Changing a minibinder against an HDOD domain-containing protein

The target is an HDOD domain-containing protein from Gammaproteobacteria.

Target sequence: MKERARHIFRLLESEVAANRLILPSLPEVALRVRTLTTMDSTTFAELEREIARDAGIAARVMKVANSSLLRRGVPIASLKQAVACLGMNLVRSLVTQLAVLQTMQSAGGNRERLRGFVAGGVHISALCHCLAEPFPHLDAELAALGGLLHDIGKLPLRELLQRQPELSSLERLQFELMLHPHVGAMLLRHWQMSDELVQMARWHESILRETGNPQPDYVDLVIAANLLHYGTQKGRYARYAGIDIPAVGKVANTGHRVNDQNGAQLRVELMQVLVSG

Starting minibinder: MEYYFLWGDDLAVIKFEDGKVKVEFEDDGKFVKKVLKKFKKKLKKAKTKKDVEAVLEEIAEYLRN

Modelled complex:
Amino acid sequence: MKERARHIFRLLESEVAANRLILPSLPEVALRVRTLTTMDSTTFAELEREIARDAGIAARVMKVANSSLLRRGVPIASLKQAVACLGMNLVRSLVTQLAVLQTMQSAGGNRERLRGFVAGGVHISALCHCLAEPFPHLDAELAALGGLLHDIGKLPLRELLQRQPELSSLERLQFELMLHPHVGAMLLRHWQMSDELVQMARWHESILRETGNPQPDYVDLVIAANLLHYGTQKGRYARYAGIDIPAVGKVANTGHRVNDQNGAQLRVELMQVLVSG
Amino acid sequence: MEYYFLWGDDLAVIKFEDGKVKVEFEDDGKFVKKVLKKFKKKLKKAKTKKDVEAVLEEIAEYLRN
């Protein structure tokens, strides 16, 4: 098992080093994501420039701004008005997440499983955002992006593992679950993403990690979000039923309700409006 | 034929020989043992390699959720 896992990881590492990515649009999206996540939040011109690159993105932002979920009776007729109404950070986050989602949609393989993967990422992203809000040391929009990206390593792994005819379905799942944090971290590091995003991908399956700090970090957020999303009734997290999870305890100590509340559901619905075109 | 079920530090080996399935557990394999109990009847009924692999696919789908 471990020797075969190392071999699989080395195959993917070689493909990344040679820029032979299984997701061919990812280098372009990686540049866009870096631009959007590093731009000065006071600079509308940079955001407008990124949105203007694709008329479909601009239309989708306008649709969100005018949706019944957000409308306050003021008509929104321009991108500048949409940013003024929604705020720079929300618009930048929505555009960044749309770019990532479009890349994920271009992945090969089973369309039904890909759709489930995307829907899960959107929900975990929304949960990460909501869990981050009470903590001034955490950027909620970065947490949302990290939530969306934390499982990115699964996409090239699924493609490689399907091409291994000797593996049972159970063995393919085990290799995917064992390796996807490592592959995700490698991909995000190769794309020069922030260390926070790399760490969320690398460590989100270290469920019982102890930091010695009572305040959560970004990895604690995505751990807690995964447990809220999947629960402990069945699946890979069933082994944690009835166990005190340090990350969960940290987010619960704020007195906030940290389950799948109206805030996370609103963000999911905004993303659904954004992607429906 | 041998198939491995590794979950964290828990390991079971699923052996298929002479049309029969045998399951061997490592120490403290409580989660893996609990999961395999759910599929015990199907594993016992398996007569071919294809039957065993179909059950392993069902286990994978159970765990993926």

Every structure and outcome here comes from computer prediction, with nothing measured in the lab.

1. Q: How does the starting design, the initial parent, respond to W7P in its first strand and F31M in its first helix?

A: It ranks far worse, with no reliable pose. In the parent, Trp7 lies against target Gln174, Leu177, Arg236 and Arg239, and Phe31 against target Ala238 and Arg239. Both rings are lost, and proline, lacking a backbone NH, may also disrupt the strand.

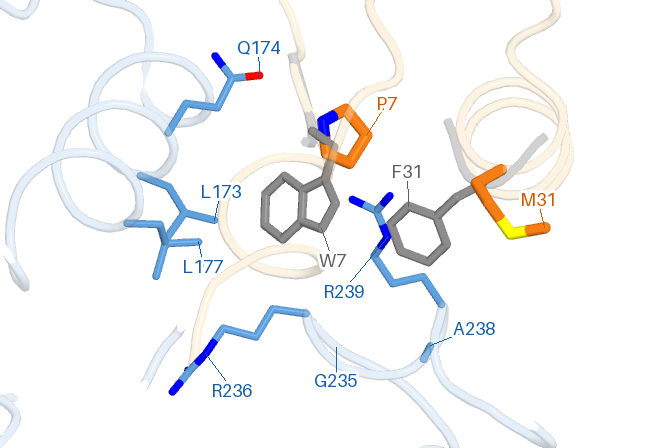
W7P and F31M overlaid on the parent's pose near target Gln174, Arg236 and Arg239, with old side chains gray, new ones orange and target residues blue. Here and below, any dashes link polar atoms that lie close in one sampled model; only those that persist from model to model count as bonds in the text.

2. Q: What follows from Y3F in the first strand and R64L in the second helix?

A: Predicted affinity decreases, and the pose is uncertain. The parent's Tyr3 touches target Ser168, while its Arg64 rests on target Leu173 near the like charges of Arg113 and Arg158. Removing that possible repulsion is not enough, at least when Tyr3 also loses its hydroxyl.

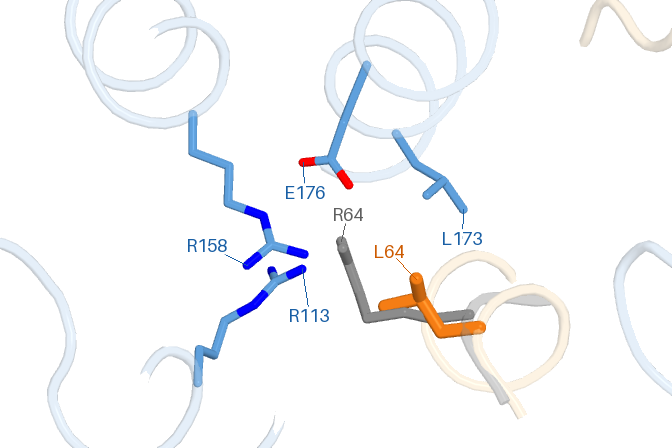
R64L beside target Arg113, Arg158 and Leu173.

3. Q: What about W7Y, L56A, Y62R and R64Q together?

A: The set is computed to be strongly unfavorable and yields no dependable pose. Alanine probably cannot replace Leu56's hydrophobic contact with target Leu170, and Arg62 puts a positive charge where tyrosine meets target Lys234. Either could hurt, as could the other two changes.

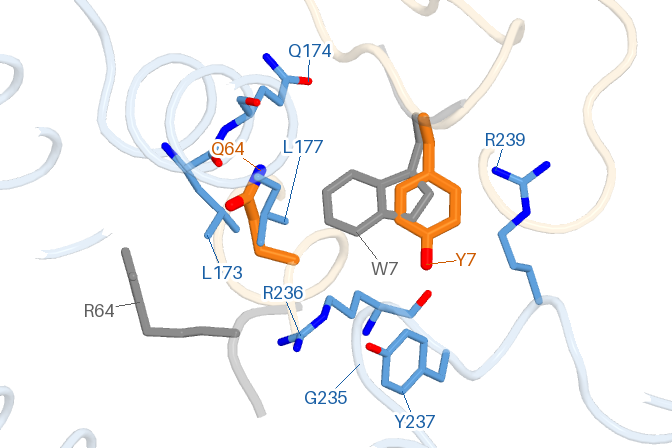
W7Y and R64Q overlaid on the parent's pose near target Leu173, Gln174 and Arg239.

4. Q: How do Y3N and L63V fare?

A: The variant ranks worse and cannot be placed reliably. Asparagine removes the ring beside target Ser168. The parent's Leu63 forms a backbone hydrogen bond with the backbone of target Arg236, which valine, less suited to helices, might disturb.

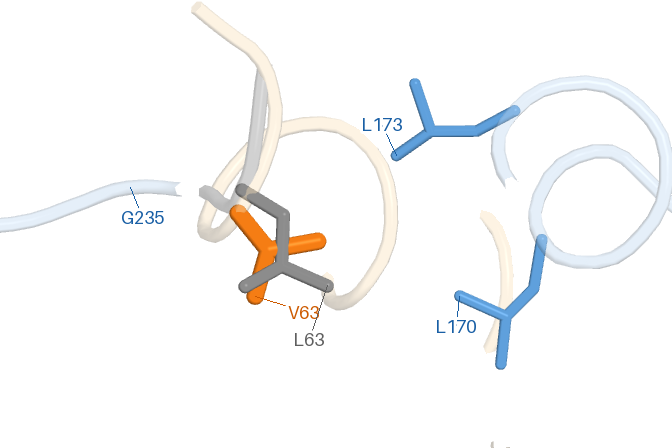
L63V near target Leu170, Leu173 and Gly235.

5. Q: And F5Y with L63F?

A: The modelled interaction gets weaker, leaving the pose in doubt. The parent's Phe5 sits against target Leu170, a nonpolar neighbor that offers a hydroxyl no partner. A ring at position 63 could also crowd the helix end beside target Arg236.

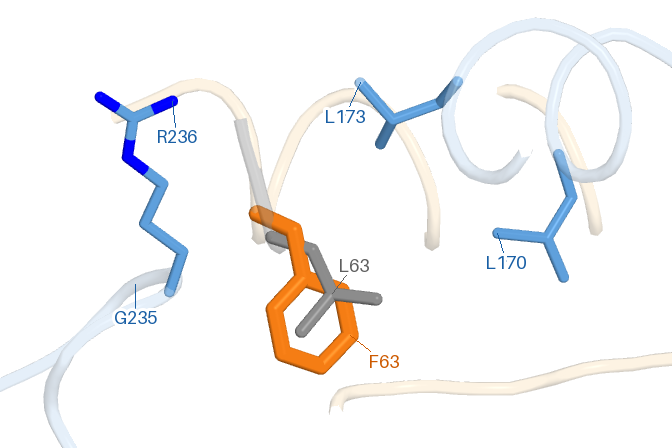
L63F near target Leu170, Leu173 and Arg236.

6. Q: What do the neighboring strand changes L6F and W7L do?

A: Predicted affinity increases, and this variant becomes the parent. Leu6 touches only target Met1 with its side chain, whereas Phe6 also reaches Gln174, Phe175 and Met178, keeping the backbone hydrogen bond to Gln174. Leu7 retains only target Arg239 among tryptophan's partners. Binder Phe5, Phe31 and Tyr62 gain contacts with target Gln174, Arg236 and Gly235 respectively, while Leu63 loses its backbone bond and Ala60 leaves target Ser169. Better filling of the hydrophobic patch by Phe6 is a plausible cause, though neither change is tested alone.

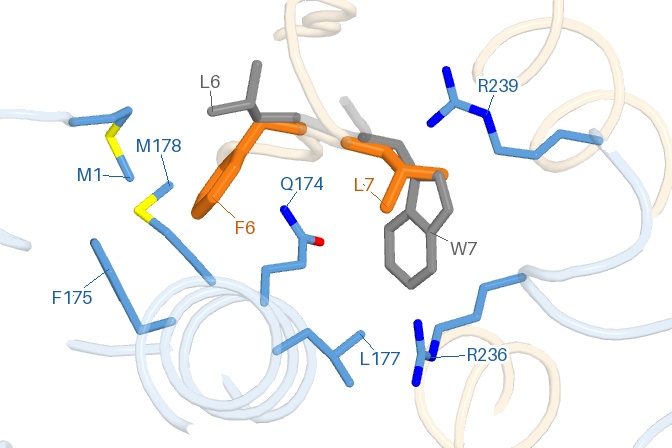
L6F and W7L with target Met1, Gln174, Phe175, Met178 and Arg239.

7. Q: How do Y4F, F31M, V52I and R64K affect this parent?

A: Although chemically mild, they are predicted to diminish binding sharply, and no clear pose emerges. The parent's Tyr4 touches target Met1 and bonds through its backbone to target Glu171, while Val52 has no steady contact. Losing the Phe31 ring against target Arg236, Ala238 and Arg239 is one suspect among four.

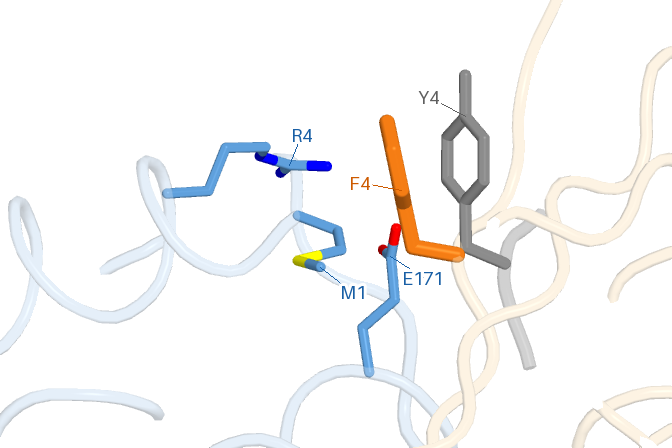
Y4F near target Met1, Arg4 and Glu171.

8. Q: What happens with F31L and A60R, one in each helix?

A: The design ranks far worse, without a trustworthy pose. Leucine lacks the flat face that Phe31 offers the target's arginines. The parent's Ala60 nestles against target Leu170 and Leu173, where a long, charged side chain probably fits poorly.

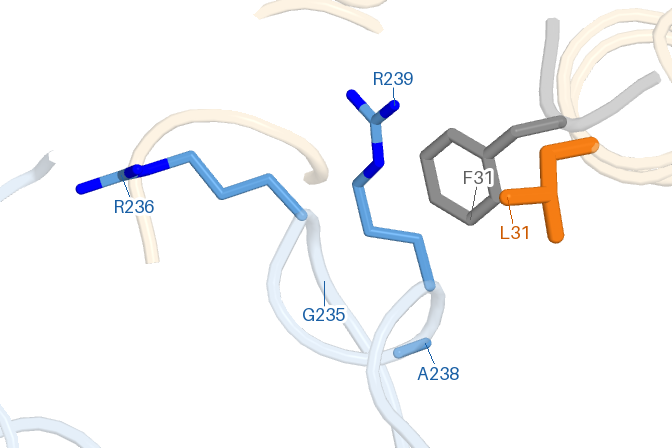
F31L overlaid on the parent's pose near target Arg236, Ala238 and Arg239.

9. Q: What is the effect of L7I plus F31Y?

A: The modelled interaction gets much weaker, and the binder's position is unresolved. Both original residues touch target Arg239. Shifting a branch point and adding a hydroxyl are small steps, and the contacts do not explain so large a loss.

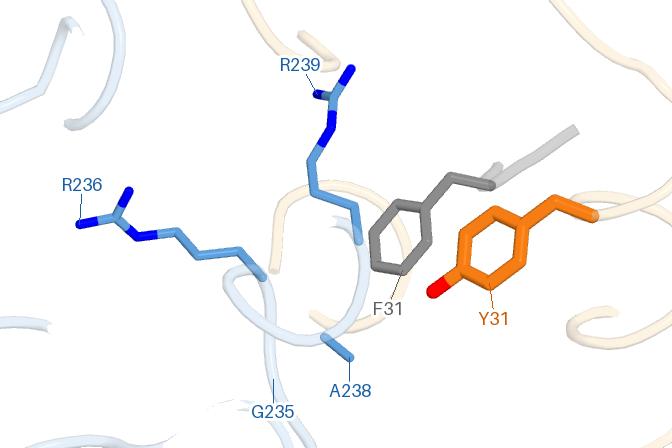
F31Y overlaid on the parent's pose near target Gly235, Arg236 and Arg239.

10. Q: How does L7M combine with R64W?

A: The pair is computed to be unfavorable. Met7 only grazes target Leu177, Arg236 and Arg239, whereas leucine rests steadily on Arg239. Trp64 keeps the contact with target Leu173 and removes the like charge, and binder Leu63 now reaches Leu173 too. Looser packing at position 7 may outweigh those gains.

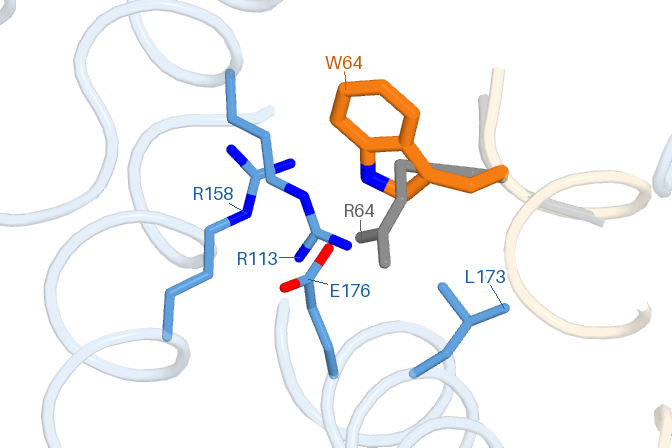
R64W beside target Arg113, Arg158 and Leu173.

11. Q: What comes of D10E, E26K, F39Y and E57D?

A: They are predicted to boost binding greatly, and all four pass into the new parent. In the second strand, Asp10 has no steady contact, but Glu10, one carbon longer, forms a salt bridge with target Arg239. Asp57 makes a hydrogen bond to target Ser169, which glutamate simply touches. Positions 26 and 39 have no steady contact before or after, and Ala60 loses target Leu173. The added polar links are the likeliest contributors.

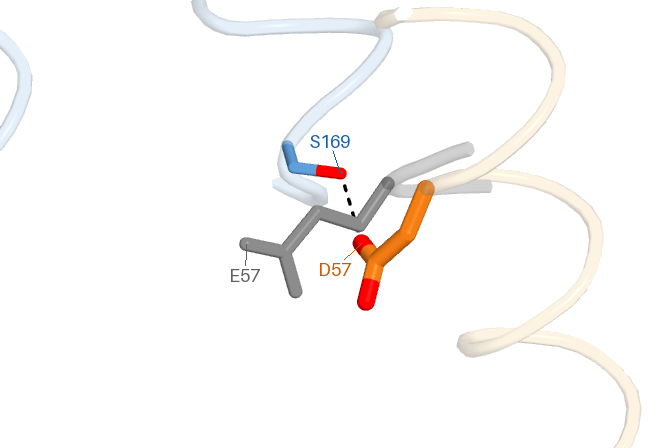
E57D beside target Ser169.

12. Q: Where do F6H and F31Y leave the design?

A: It ranks worse. His6 keeps target Met1, Met178 and the backbone bond to Gln174, but loses the packing on Gln174 and Phe175. Nearby, Tyr4 loses its bond to target Glu171, and Phe5 leaves Gln174. Tyr31 adds a hydrogen bond to the backbone of target Gly235, which apparently cannot make up for a more polar ring in the hydrophobic patch.

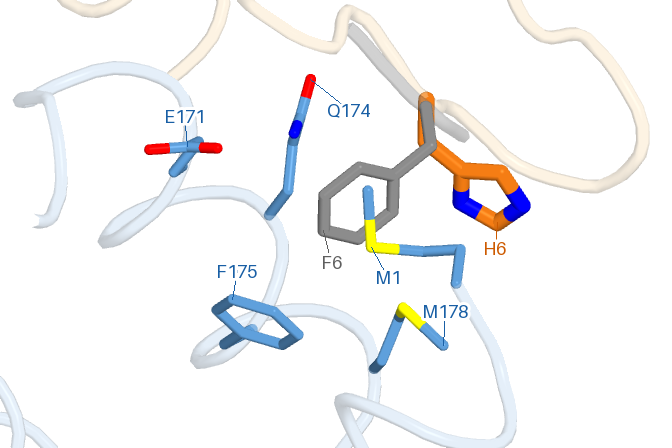
F6H with target Met1, Gln174, Phe175 and Met178.

13. Q: What if F6L and L7W restore the starting residues?

A: Predicted affinity decreases steeply. Trp7 spreads over target Leu173, Gln174, Leu177, Arg236 and Arg239, but Leu6 gives up packing on Gln174, Phe175 and Met178. Binder Tyr4, Phe5 and Tyr62 also shed contacts. As in trial 6, the large ring seems more useful at position 6 than at 7.

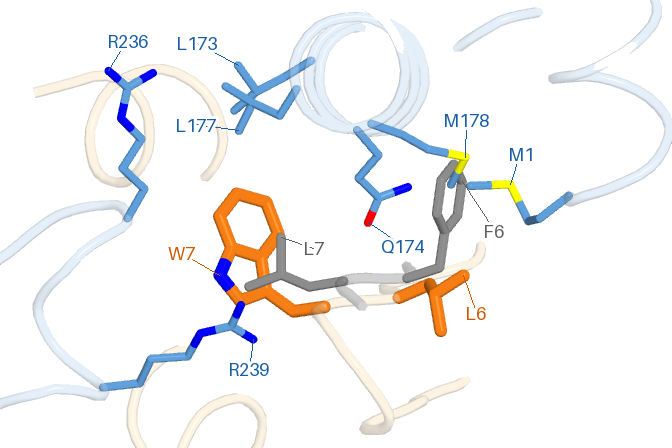
F6L and L7W with target Met1, Gln174, Leu177, Met178 and Arg239.

14. Q: How about F6L, L7F, D57E and N65D?

A: This combination ranks far worse. Leu6 keeps only its backbone bond to target Gln174, while Phe7 touches target Arg236 and Arg239. Glu57 trades the hydrogen bond to target Ser169 for simple contact, and the terminal Asp65 only brushes target Tyr230, where asparagine sits steadily. Despite a new hydrogen bond from Tyr62 to target Gly235, the result again suggests a cost to losing Phe6.

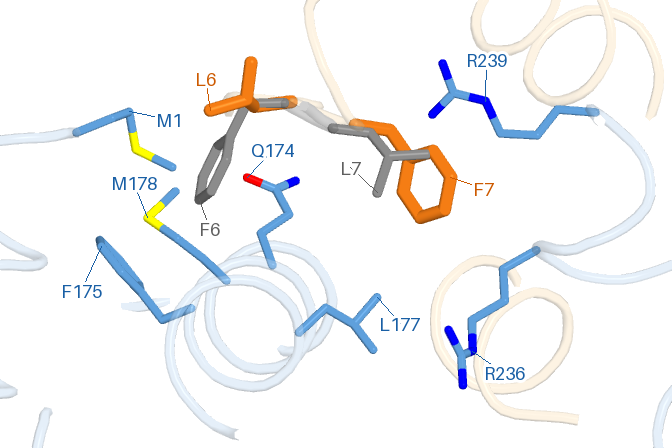
F6L and L7F with target Gln174, Phe175, Met178, Arg236 and Arg239.

15. Q: What do F5Y and L56K bring?

A: They are computed to be highly unfavorable, and no pose is credible. The parent's Phe5 and Leu56 both press on target Leu170. Burying a hydroxyl or a charge there is probably costly, consistent with trials 3 and 5.

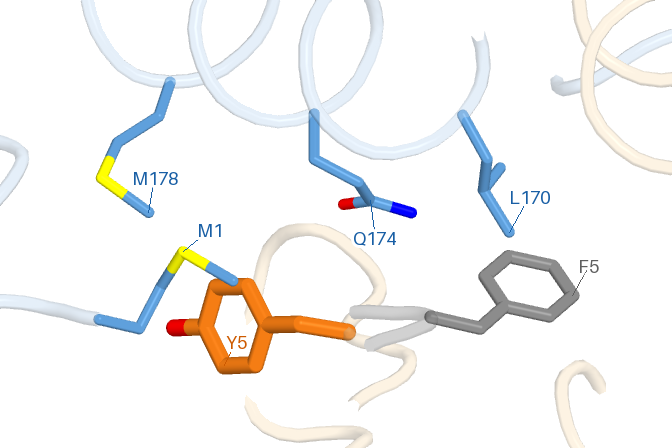
F5Y near target Leu170 and Gln174.

16. Q: How does the parent take Y3F and R64P?

A: The modelled interaction gets far weaker. Phe3 makes only glancing contact with target Ser168 and Glu171. Pro64 loses arginine's packing on target Arg113 and Leu173 and may distort the helix end. Once more, removing the like charge brings no net gain.

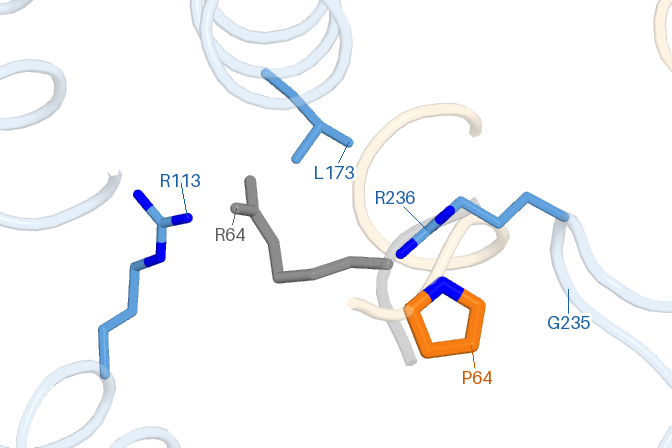
R64P near target Arg113, Leu173 and Arg236.

17. Q: What results from M1S at the binder's N-terminus together with D57E?

A: The variant ranks better, and both changes are kept. Neither methionine nor serine at binder position 1 has a steady contact. Glu57 touches target Ser169 without aspartate's hydrogen bond, and Phe5 leaves target Gln174, so the contacts do not explain the gain. That bond appears dispensable, making Glu10 the likelier contributor in trial 11.

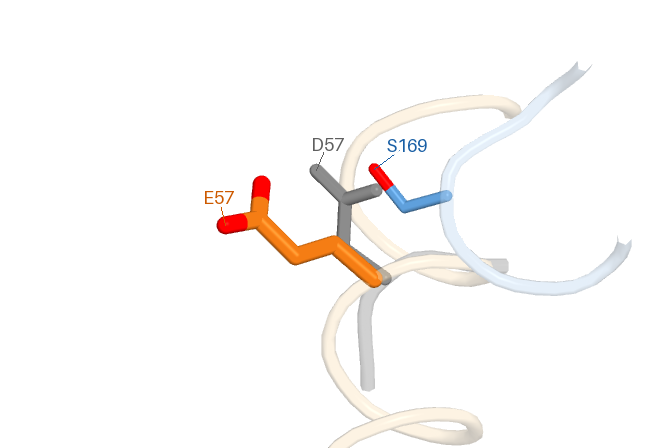
D57E beside target Ser169.

The best design comes from trial 17. It carries M1S, L6F, W7L, D10E, E26K and F39Y, has a confidently predicted interface, and ranks far better than the start.

Final sequence: SEYYFFLGDELAVIKFEDGKVKVEFKDDGKFVKKVLKKYKKKLKKAKTKKDVEAVLEEIAEYLRN

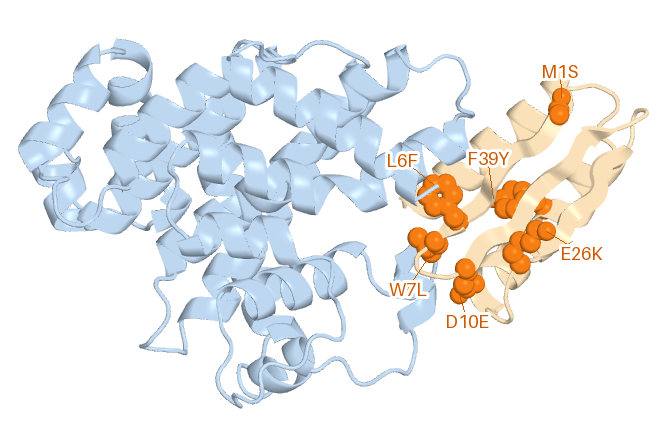
The final complex, with the target pale blue, the binder pale orange and side chains that differ from the start as orange spheres.

What does this target want? Since changes always come in groups, each preference is an inference. The predictions favor a binder strand held by backbone hydrogen bonds from Tyr4 and Phe6 to target Glu171 and Gln174, with Tyr3 beside target Ser168 and the nonpolar Phe6 ring against target Met1, Phe175 and Met178. Around target Arg239, they favor leucine at 7, phenylalanine at 31 and a glutamate at 10 to form the salt bridge.

Target Leu170 appears to need a hydrophobic cover of binder Phe5, Leu56, Ile59 and the small Ala60. Further along that helix, the final model has binder Glu61 in a salt bridge with target Arg113, Tyr62 against target Lys234 and Gly235, and Leu63 bonded to the backbone of target Arg236. Binder Arg64 packs on target Leu173, and despite the nearby positive charges, no variant replacing it ranks better.

The predictions disfavor polar or charged groups against target Leu170, a smaller or more polar residue at binder position 6, replacements for Phe31, and proline in the contacting strand or helix.